# Reworking a Nanobody Interface on the Bacterial Ribonuclease VapC

The target is VapC, a bacterial ribonuclease; proteins of this family are typically the toxin half of a toxin-antitoxin pair. The chain modelled here may be one domain of it.

Target sequence: MLVIDASALVLAVVDTTSRGAAVRQQLLSGVAAPHLVDAECGQALRGLVHRGVLPADRAATSLAAARDLVVQRYPVAPLQSRAWELRDNLSFYNATYVALAEVLDARLLTADRRLATAPGPECPIDLA

The binder is a nanobody, a single antibody domain that reaches its target mainly through three loops, CDR1 to CDR3. Residues in both chains are numbered sequentially.

Starting binder sequence: QVQLVESGGGLVQAGGSLRLSCAASGRTDSILEYGWFRQAPGKERESVAAILVVADLKHYADSVKGRFTISRDNSKNTVYLQMNSLKPEDTAVYYCAAYGIRSDMRGDDPDYWGQGTQVTVSS

In silico complex, binder last:
């Protein structure tokens, strides 16, 4: 069981290098995320379009692909208490992904090294 | 944890060329995108060119399109701005900037900035 955050999901749909290919390989068994992942992925892709570095039509295709890569979504409210416990080491957004991975007894995949090395999480965290 | 150092600025006649360099050091594998910005006296800082390194895609402001070229030498962790057919209105301080990979990816502003290098184009 693998939980994915927005950073790794964006790389999966945008990064055309071997790094992107490696991330996509890890997702073949399907991934889970909190519902907020869709908004974060959309915001990230919107930023790339707004800055002009990604064409809008490619971003739209990438957004649809990201939506389809996540096969199971979870509500955030039940994760709130555990995410709050992690607040001294993690942003609340990151803590939500960690809390989900812990509840599911799953690994968390992230592209953010700071999250991958943070103290507090009780789930394994893989760096994309 | 990423440092950016610009070089290559100077004084040049209109119609001339300059090549700016931005040497990146530190955790450069965490960089998603590099950009060149400029700020002329009395004006707001503006984007000039950008490169999305993970997809090798480039963007240029309309005012420099066809005259400026952004490029990257991965082996040297260096980003370049080749500026041709320079005009007096290109006079500005030029800044290298970078966007890092972050777990939430919510911000639109660069995470890292260089010190800037002056480009002056005389008529």
């Amino acid at each position: 069981m693998l939980v994915i955050d927005a950073s790794a999901l964006v790389l999966a749909v945008v990064d055309t290098t071997s790094r992107g290919a490696a991330v996509r390989q890890q997702l073949l068994s399907g991934v889970a995320a909190p519902h907020l992942v869709d908004a974060e992925c959309g915001q990230a892709l919107r930023g790339l379009v707004h800055r002009g570095v990604l064409p809008a039509d490619r971003a739209a295709t990438s957004l649809a692909a990201a939506r389809d890569l996540v096969v199971q979504r979870y509500p955030v409210a039940p994760l709130q208490s555990r995410a709050w416990e992690l607040r001294d080491n993690l942003s609340f957004y990151n803590a939500t992904y960690v809390a989900l991975a812990e509840v599911l007894d799953a690994r968390l995949l992230t592209a953010d090294r700071r999250l991958a090395t943070a103290p507090g999480p009780e789930c394994p965290i893989d760096l994309a | 944890q990423v440092q950016l150092v610009e070089s290559g600025g100077g004084l040049v006649q209109a119609g001339g060329s300059l090549r700016l360099s931005c040497a990146a050091s530190g955790r450069t594998d965490s960089i998603l995108e590099y950009g060149w910005f400029r700020q002329a006296p009395g004006k707001e800082r503006e984007s000039v060119a950008a490169i999305l390194v993970v997809a090798d895609l480039k963007h240029y402001a309309d005012s420099v399109k066809g005259r400026f070229t952004i490029s990257r030498d991965n082996s040297k962790n260096t980003v370049y701005l080749q500026m041709n057919s320079l005009k007096p209105e290109d006079t500005a301080v030029y800044y290298c900037a970078a966007y890092g990979i972050r777990s939430d990816m919510r911000g639109d502003d660069p995470d890292y900035w260089g010190q800037g290098t002056q480009v002056t184009v005389s008529s």

The site on VapC mixes greasy and charged ground. Target V53 and L54 form a small hydrophobic patch beside R51 and G52, and CDR2 covers it. Target D15 and T16 lie at the edge of CDR2. Target R113 faces CDR1, while S7, V10, A44, A111, D112 and R114 lie under CDR3. Several target arginines make the surface notably positive. The structures are modelled, and every change in binding is a prediction, not a measurement. Each step below edits the baseline, meaning the best design so far.

## 1. L52K/H59D

Both edits fall in CDR2. In the baseline, binder L52 rests against target V53, and binder H59 sits against target G52. The edits put a positive lysine and a negative aspartate in their places.

For the L52K/H59D variant, predicted affinity for the target falls far below the baseline, which stays unchanged. The model does not settle on a reliable placement, so no new contacts can be read. A likely reason is that a charged lysine is a poor replacement for leucine against a hydrophobic valine, though the pair does not show which edit does the harm.

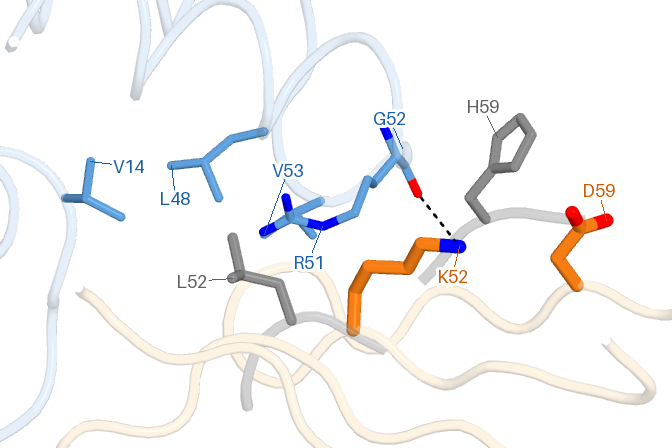
Close-up of L52K/H59D, with the old side chains in gray, the new ones in orange and target residues V14, L48, R51, G52 and V53 in blue. Throughout, dashed lines are the polar contacts of just the one model drawn; the text goes by what most predictions agree on, which may be fewer bonds.

## 2. E33Y/I51L

Binder E33, in CDR1, forms a salt bridge with target R51 and also touches V53. Binder I51, at the start of CDR2, only grazes V53. The edits are E33Y, which removes a negative charge, and I51L, which keeps a similar greasy side chain.

The E33Y/I51L variant's predicted affinity for the target decreases sharply, and the baseline stands. Again the modelled placement is too uncertain to interpret. Tyrosine cannot replace the salt bridge to R51, which probably matters, but I51L is not tested separately.

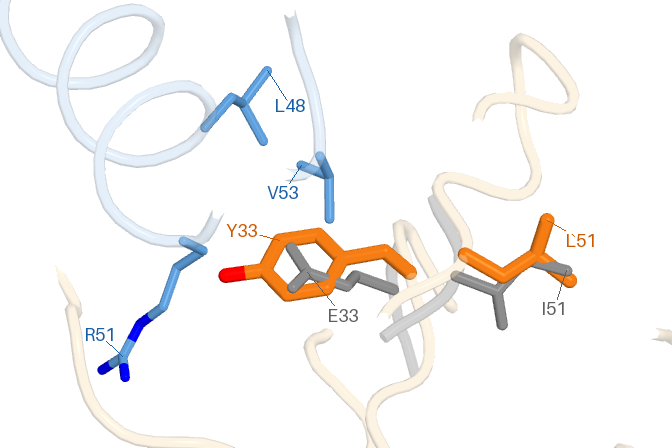
Close-up of E33Y/I51L, with target residues L48, R51 and V53.

## 3. L57T

Binder L57, in CDR2, lies against target V53 and L54. The edit swaps it for threonine, which is smaller and more polar.

When L57T is introduced into the baseline, predicted binding to the target declines, so L57 is kept. The threonine side chain hydrogen-bonds to the backbone of V53, and binder D29 gains a backbone hydrogen bond to R19. These apparently do not repay the loss of greasy contact with V53 and L54.

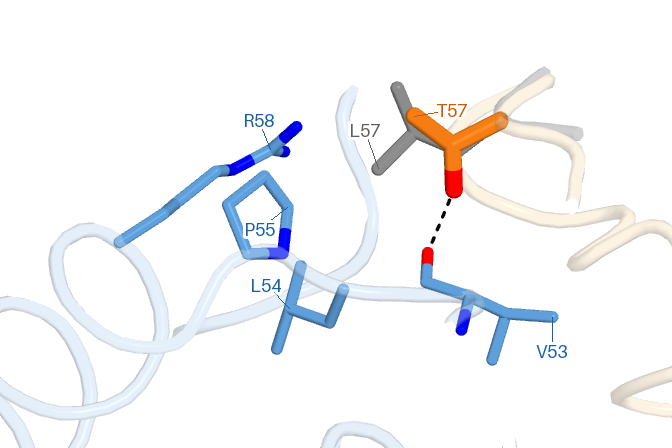
Close-up of L57T, with target residues V53, L54, P55 and R58.

## 4. R102D

Binder R102, in CDR3, sits near target R114, so two positive charges face each other. The edit reverses the binder's charge.

Versus the baseline, R102D is predicted to bind better, and it becomes the new baseline. The aspartate makes only light contact with S7, D112 and R114. Nearby, binder I101 now reaches S7, while S103 no longer rests against D112. The simplest inference is relief of the repulsion between two arginines, with a negative charge better suited to R114.

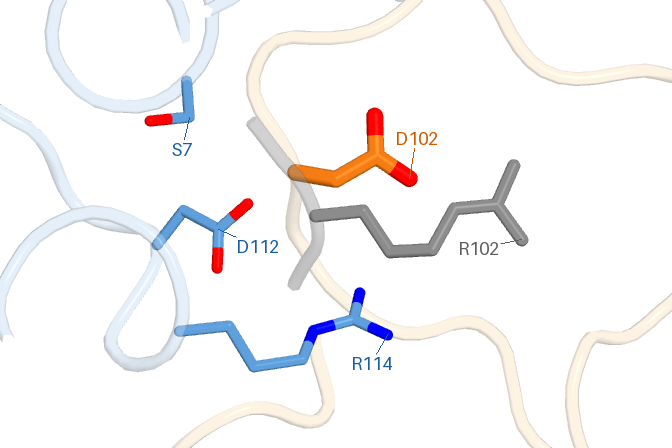
Close-up of R102D, with target residues S7, D112 and R114.

## 5. D104H

Binder D104, also in CDR3, has no steady contact with the target. The edit replaces its short acidic side chain with a larger, ring-bearing histidine.

For the D104H variant, predicted affinity for the target falls relative to the baseline, and D104 stays. This happens even though H104 gains a hydrogen bond to target S91 and touches Y93. The contacts alone do not explain the loss.

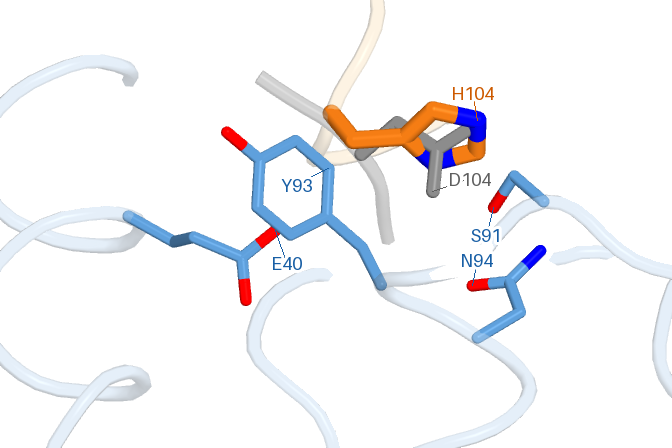
Close-up of D104H, with target residues E40, S91, Y93 and N94.

## 6. D29E/V54A

Binder D29, in CDR1, forms a salt bridge with target R113 and a backbone hydrogen bond to R19. Binder V54, in CDR2, touches D15 and pairs backbone to backbone with T16. D29E lengthens the acid; V54A trims the valine.

The D29E/V54A variant's predicted affinity for the target decreases, and neither edit is carried forward. E29 keeps the backbone bond to R19 but loses the salt bridge with R113. A54 keeps its contacts with D15 and T16, and binder R106 gains a hydrogen bond to Y93. The lost salt bridge may contribute, but so may the smaller side chain at 54.

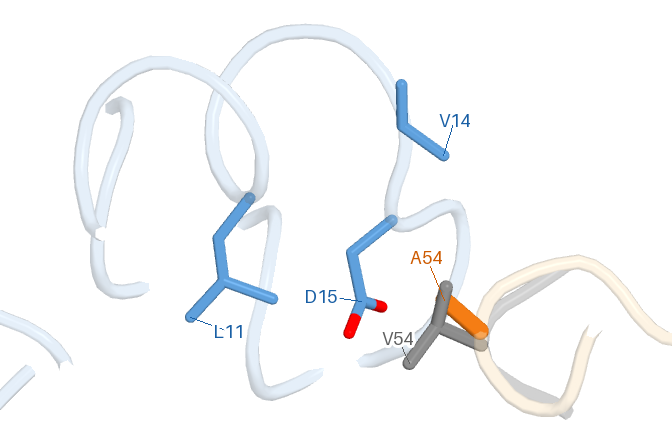
Close-up of V54A, with target residues L11, V14 and D15.

## 7. R27Y/D29R

Both edits are in CDR1. Binder R27 lies against target R113 with R114 close by, an unfavorable grouping of positive charges. Binder D29 still holds its salt bridge with R113 and its backbone bond to R19. The edits give position 27 an uncharged aromatic ring and reverse the charge at position 29.

When R27Y/D29R is introduced into the baseline, predicted binding to the target improves, and both edits are kept. Y27 still covers R113. R29 lies along R19, despite their matching charges, and its side chain hydrogen-bonds to the backbone of A128. Removing the positive charge at 27 plausibly helps; what R29 adds cannot be separated here.

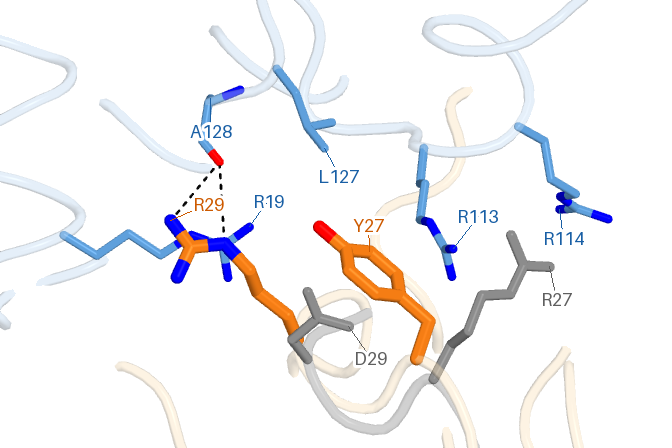
Close-up of R27Y/D29R, with target residues R19, R113, R114, L127 and A128.

## 8. Y27R

This edit returns position 27 to arginine while leaving R29 in place. In the baseline, binder Y27 covers target R113.

Versus the baseline, Y27R is predicted to bind worse, so the tyrosine remains. R27 shifts onto R114, another positive residue, and binder R29 loses its contact with R19 and its bond to the A128 backbone. Charge repulsion is the likely reason, and the result supports tyrosine at 27 when arginine is at 29.

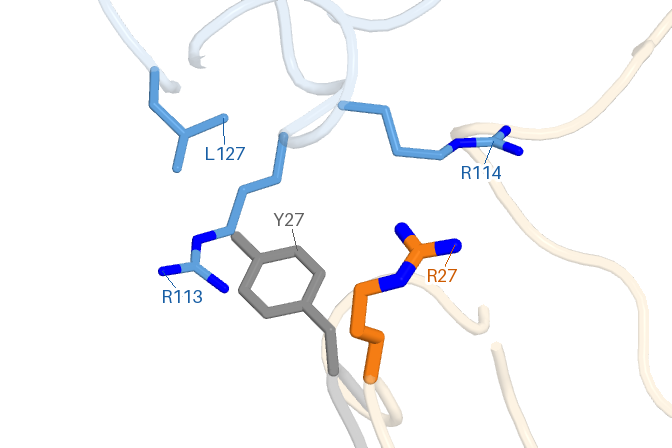
Close-up of Y27R, with target residues R113, R114 and L127.

## 9. R29F/H59F

Binder R29 lies along target R19 and bonds to the backbone of A128, while binder H59, in CDR2, rests on G52. Both become phenylalanine, a bulky, uncharged aromatic.

For the R29F/H59F variant, predicted affinity for the target falls far below the baseline, which is retained. F29 keeps only the backbone bond to R19, and F59 still sits on G52. Binder D102 also loses a salt bridge with R114. Phenylalanine's side chain cannot form the hydrogen bond that R29 makes to A128, a probable part of the loss, though H59F may share in it.

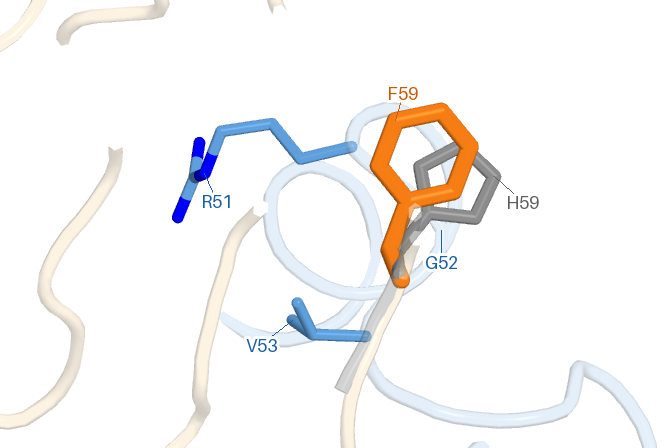
Close-up of H59F, with target residues R51, G52 and V53.

## 10. S103T

Binder S103, in CDR3, hydrogen-bonds to target N94. The edit adds one methyl group and keeps the hydroxyl.

The S103T variant's predicted affinity for the target is maintained at about the baseline level, so the serine is left in place. T103 has no steady contact, and the neighboring D102 loses its salt bridge with R114. The bond to N94 therefore seems to count for little.

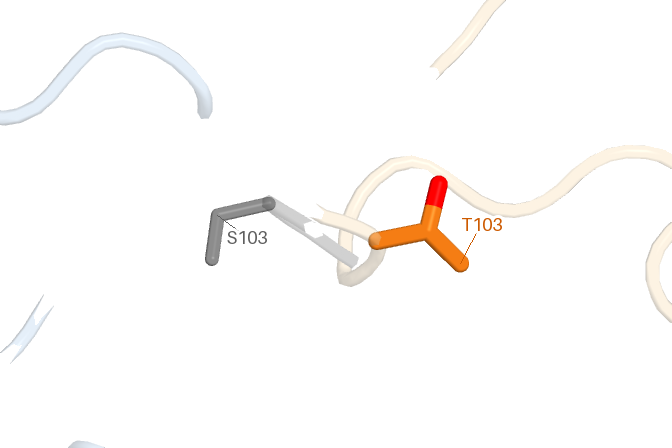
Close-up of S103T, with the old binder laid onto the new pose and no target residue close enough to be drawn.

## 11. Y99V/G107P

Binder Y99, at the start of CDR3, lies against target R51. Binder G107, near the loop's end, has no steady contact. The edits replace the tyrosine with a smaller aliphatic residue and the flexible glycine with rigid proline.

When Y99V/G107P is introduced into the baseline, predicted binding to the target declines sharply, and both edits are dropped. V99 still meets R51, P107 just brushes it, and binder D108 gains contact with H50, while L57 loses V53. Valine offers R51 less surface than tyrosine, but proline may equally disturb the loop.

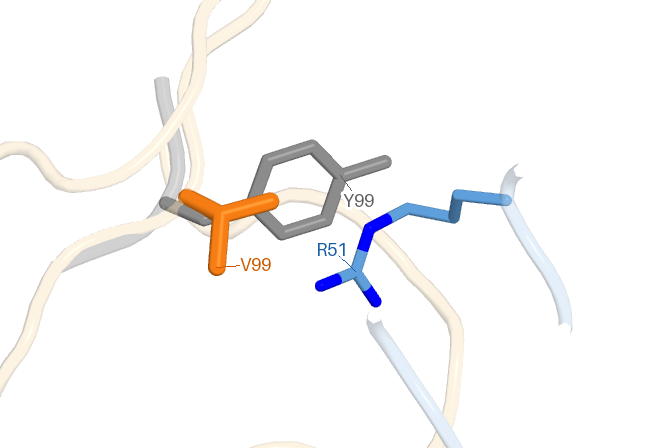
Close-up of Y99V, with target residue R51.

## 12. I101L/M105W

Both edits are in CDR3. Binder I101 touches target S7, L11 and A111, whereas M105 has no steady contact in the current baseline. I101L changes the side chain's shape but not its greasy character; M105W brings in a large aromatic.

Versus the baseline, I101L/M105W is predicted to bind better, and the pair is carried forward. L101 keeps the same three neighbors. W105 covers S7, E40, Q43 and A44, and its backbone hydrogen-bonds to Q43. Binder L32 also reaches L48, and V54 reaches V14. Tryptophan's size probably accounts for the new coverage, although the edits are not tested apart.

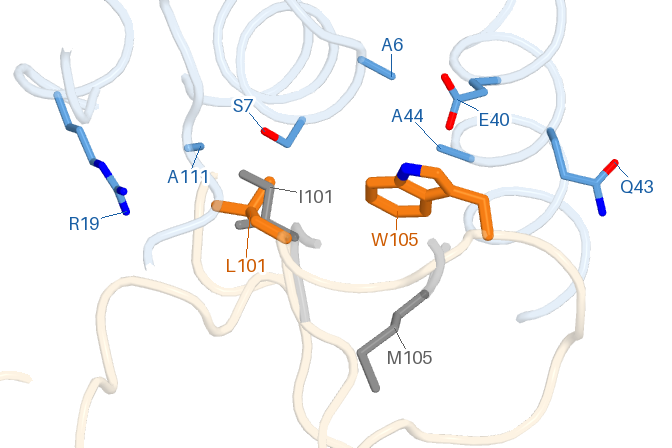
Close-up of I101L/M105W, with target residues A6, S7, R19, E40, Q43, A44 and A111.

## 13. I51V/D102N

Binder I51 grazes target V53. Binder D102 touches D112 and R114, and joins R114 through both a salt bridge and a backbone hydrogen bond. I51V shortens one side chain; D102N removes a negative charge at almost constant size.

For the I51V/D102N variant, predicted affinity for the target falls relative to the baseline, which stays as it is. V51 behaves much like I51, but N102 makes only faint contact with S7, D112 and R114. Binder L52 gains L48, while L101 loses S7. The missing charge opposite R114 is a reasonable suspect, with I51V not ruled out.

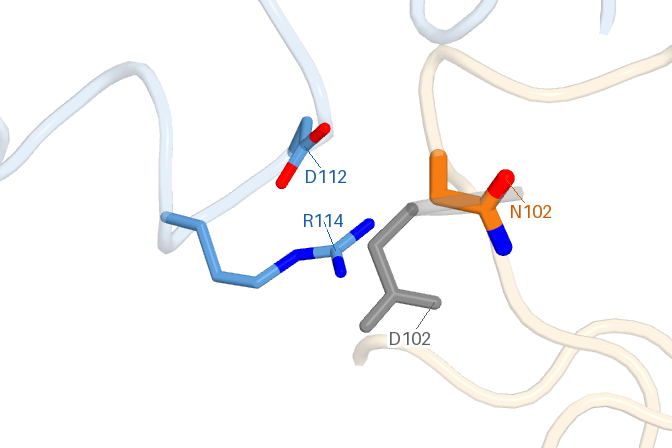
Close-up of D102N, with target residues D112 and R114.

## 14. Y27I/L101V

Binder Y27 covers target R113, and binder L101 touches S7, L11 and A111. The edits replace the aromatic ring with an aliphatic chain and shorten the leucine.

The Y27I/L101V variant's predicted affinity for the target decreases sharply, and neither edit is kept. I27 has no steady contact, and V101 no longer reaches L11. Binder L32 also leaves L48, though L52 gains it. Both replacements are smaller, which fits the lost contacts, but their shares of the damage are unknown.

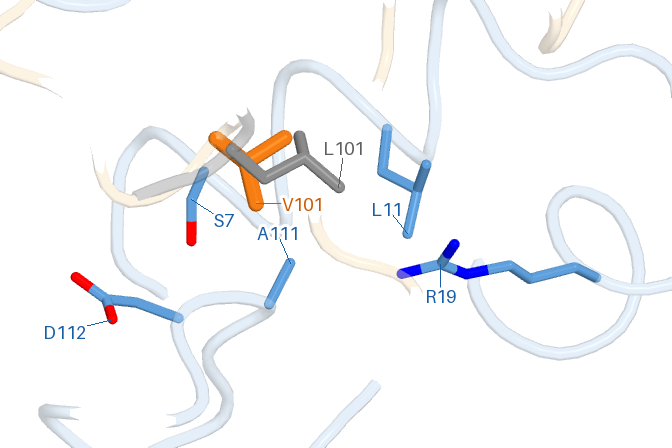
Close-up of L101V, with target residues S7, L11, R19, A111 and D112.

## 15. Y27G/L52F

Binder Y27 again covers target R113, and binder L52 rests on V53 and L54. Y27G removes the side chain entirely, while L52F puts a bulkier aromatic on the greasy patch.

When Y27G/L52F is introduced into the baseline, predicted binding to the target declines sharply, and the baseline is unchanged. The modelled placement is unreliable, so its contacts explain nothing. Glycine has no ring to lay over R113, one plausible cause, but the effect of L52F remains unresolved.

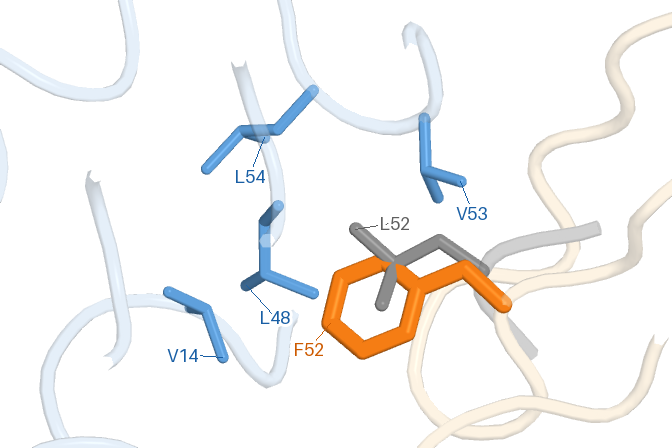
Close-up of L52F, with target residues V14, L48, V53 and L54.

## The resulting design

The best design is the baseline set in step 12, which carries R27Y, D29R, I101L, R102D and M105W. It is predicted to bind far better than the starting nanobody, with a confidently modelled interface.

Final binder sequence: QVQLVESGGGLVQAGGSLRLSCAASGYTRSILEYGWFRQAPGKERESVAAILVVADLKHYADSVKGRFTISRDNSKNTVYLQMNSLKPEDTAVYYCAAYGLDSDWRGDDPDYWGQGTQVTVSS

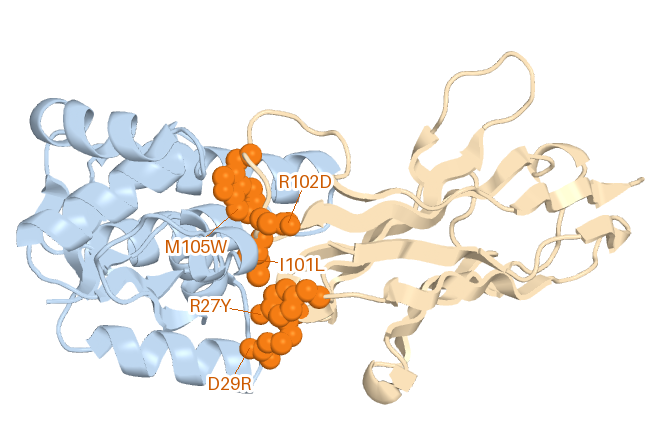
The whole final complex, with the target in pale blue, the binder in pale orange and the side chains that differ from the start shown as orange spheres.

## What this target wants from a binder

The predictions favor a binder that matches greasy side chains to the V53/L54 patch and places charge carefully among the target's arginines. On the patch, L57 is the clearest case, since threonine alone weakens predicted binding. Leucine also looks best at 52, though lysine and phenylalanine there were each tried alongside another edit. E33 appears valuable as the acidic partner of R51, with the same caution.

Near R113 and R114, the predictions favor tyrosine at 27 over arginine, and an acid at 102 over arginine; both comparisons rest on single edits. Asparagine at 102 and smaller residues at 27 also fared poorly, but only in pairs. Arginine at 29 works beside Y27, so a positive charge is not excluded everywhere.

In CDR3, leucine at 101 and a broad aromatic at 105 are favored together, covering the surface from S7 to A44. Position 103 tolerates serine or threonine, while histidine at 104 is best avoided despite the contacts it gains. The broader lesson is that an added hydrogen bond does not guarantee better predicted binding when it costs greasy contact.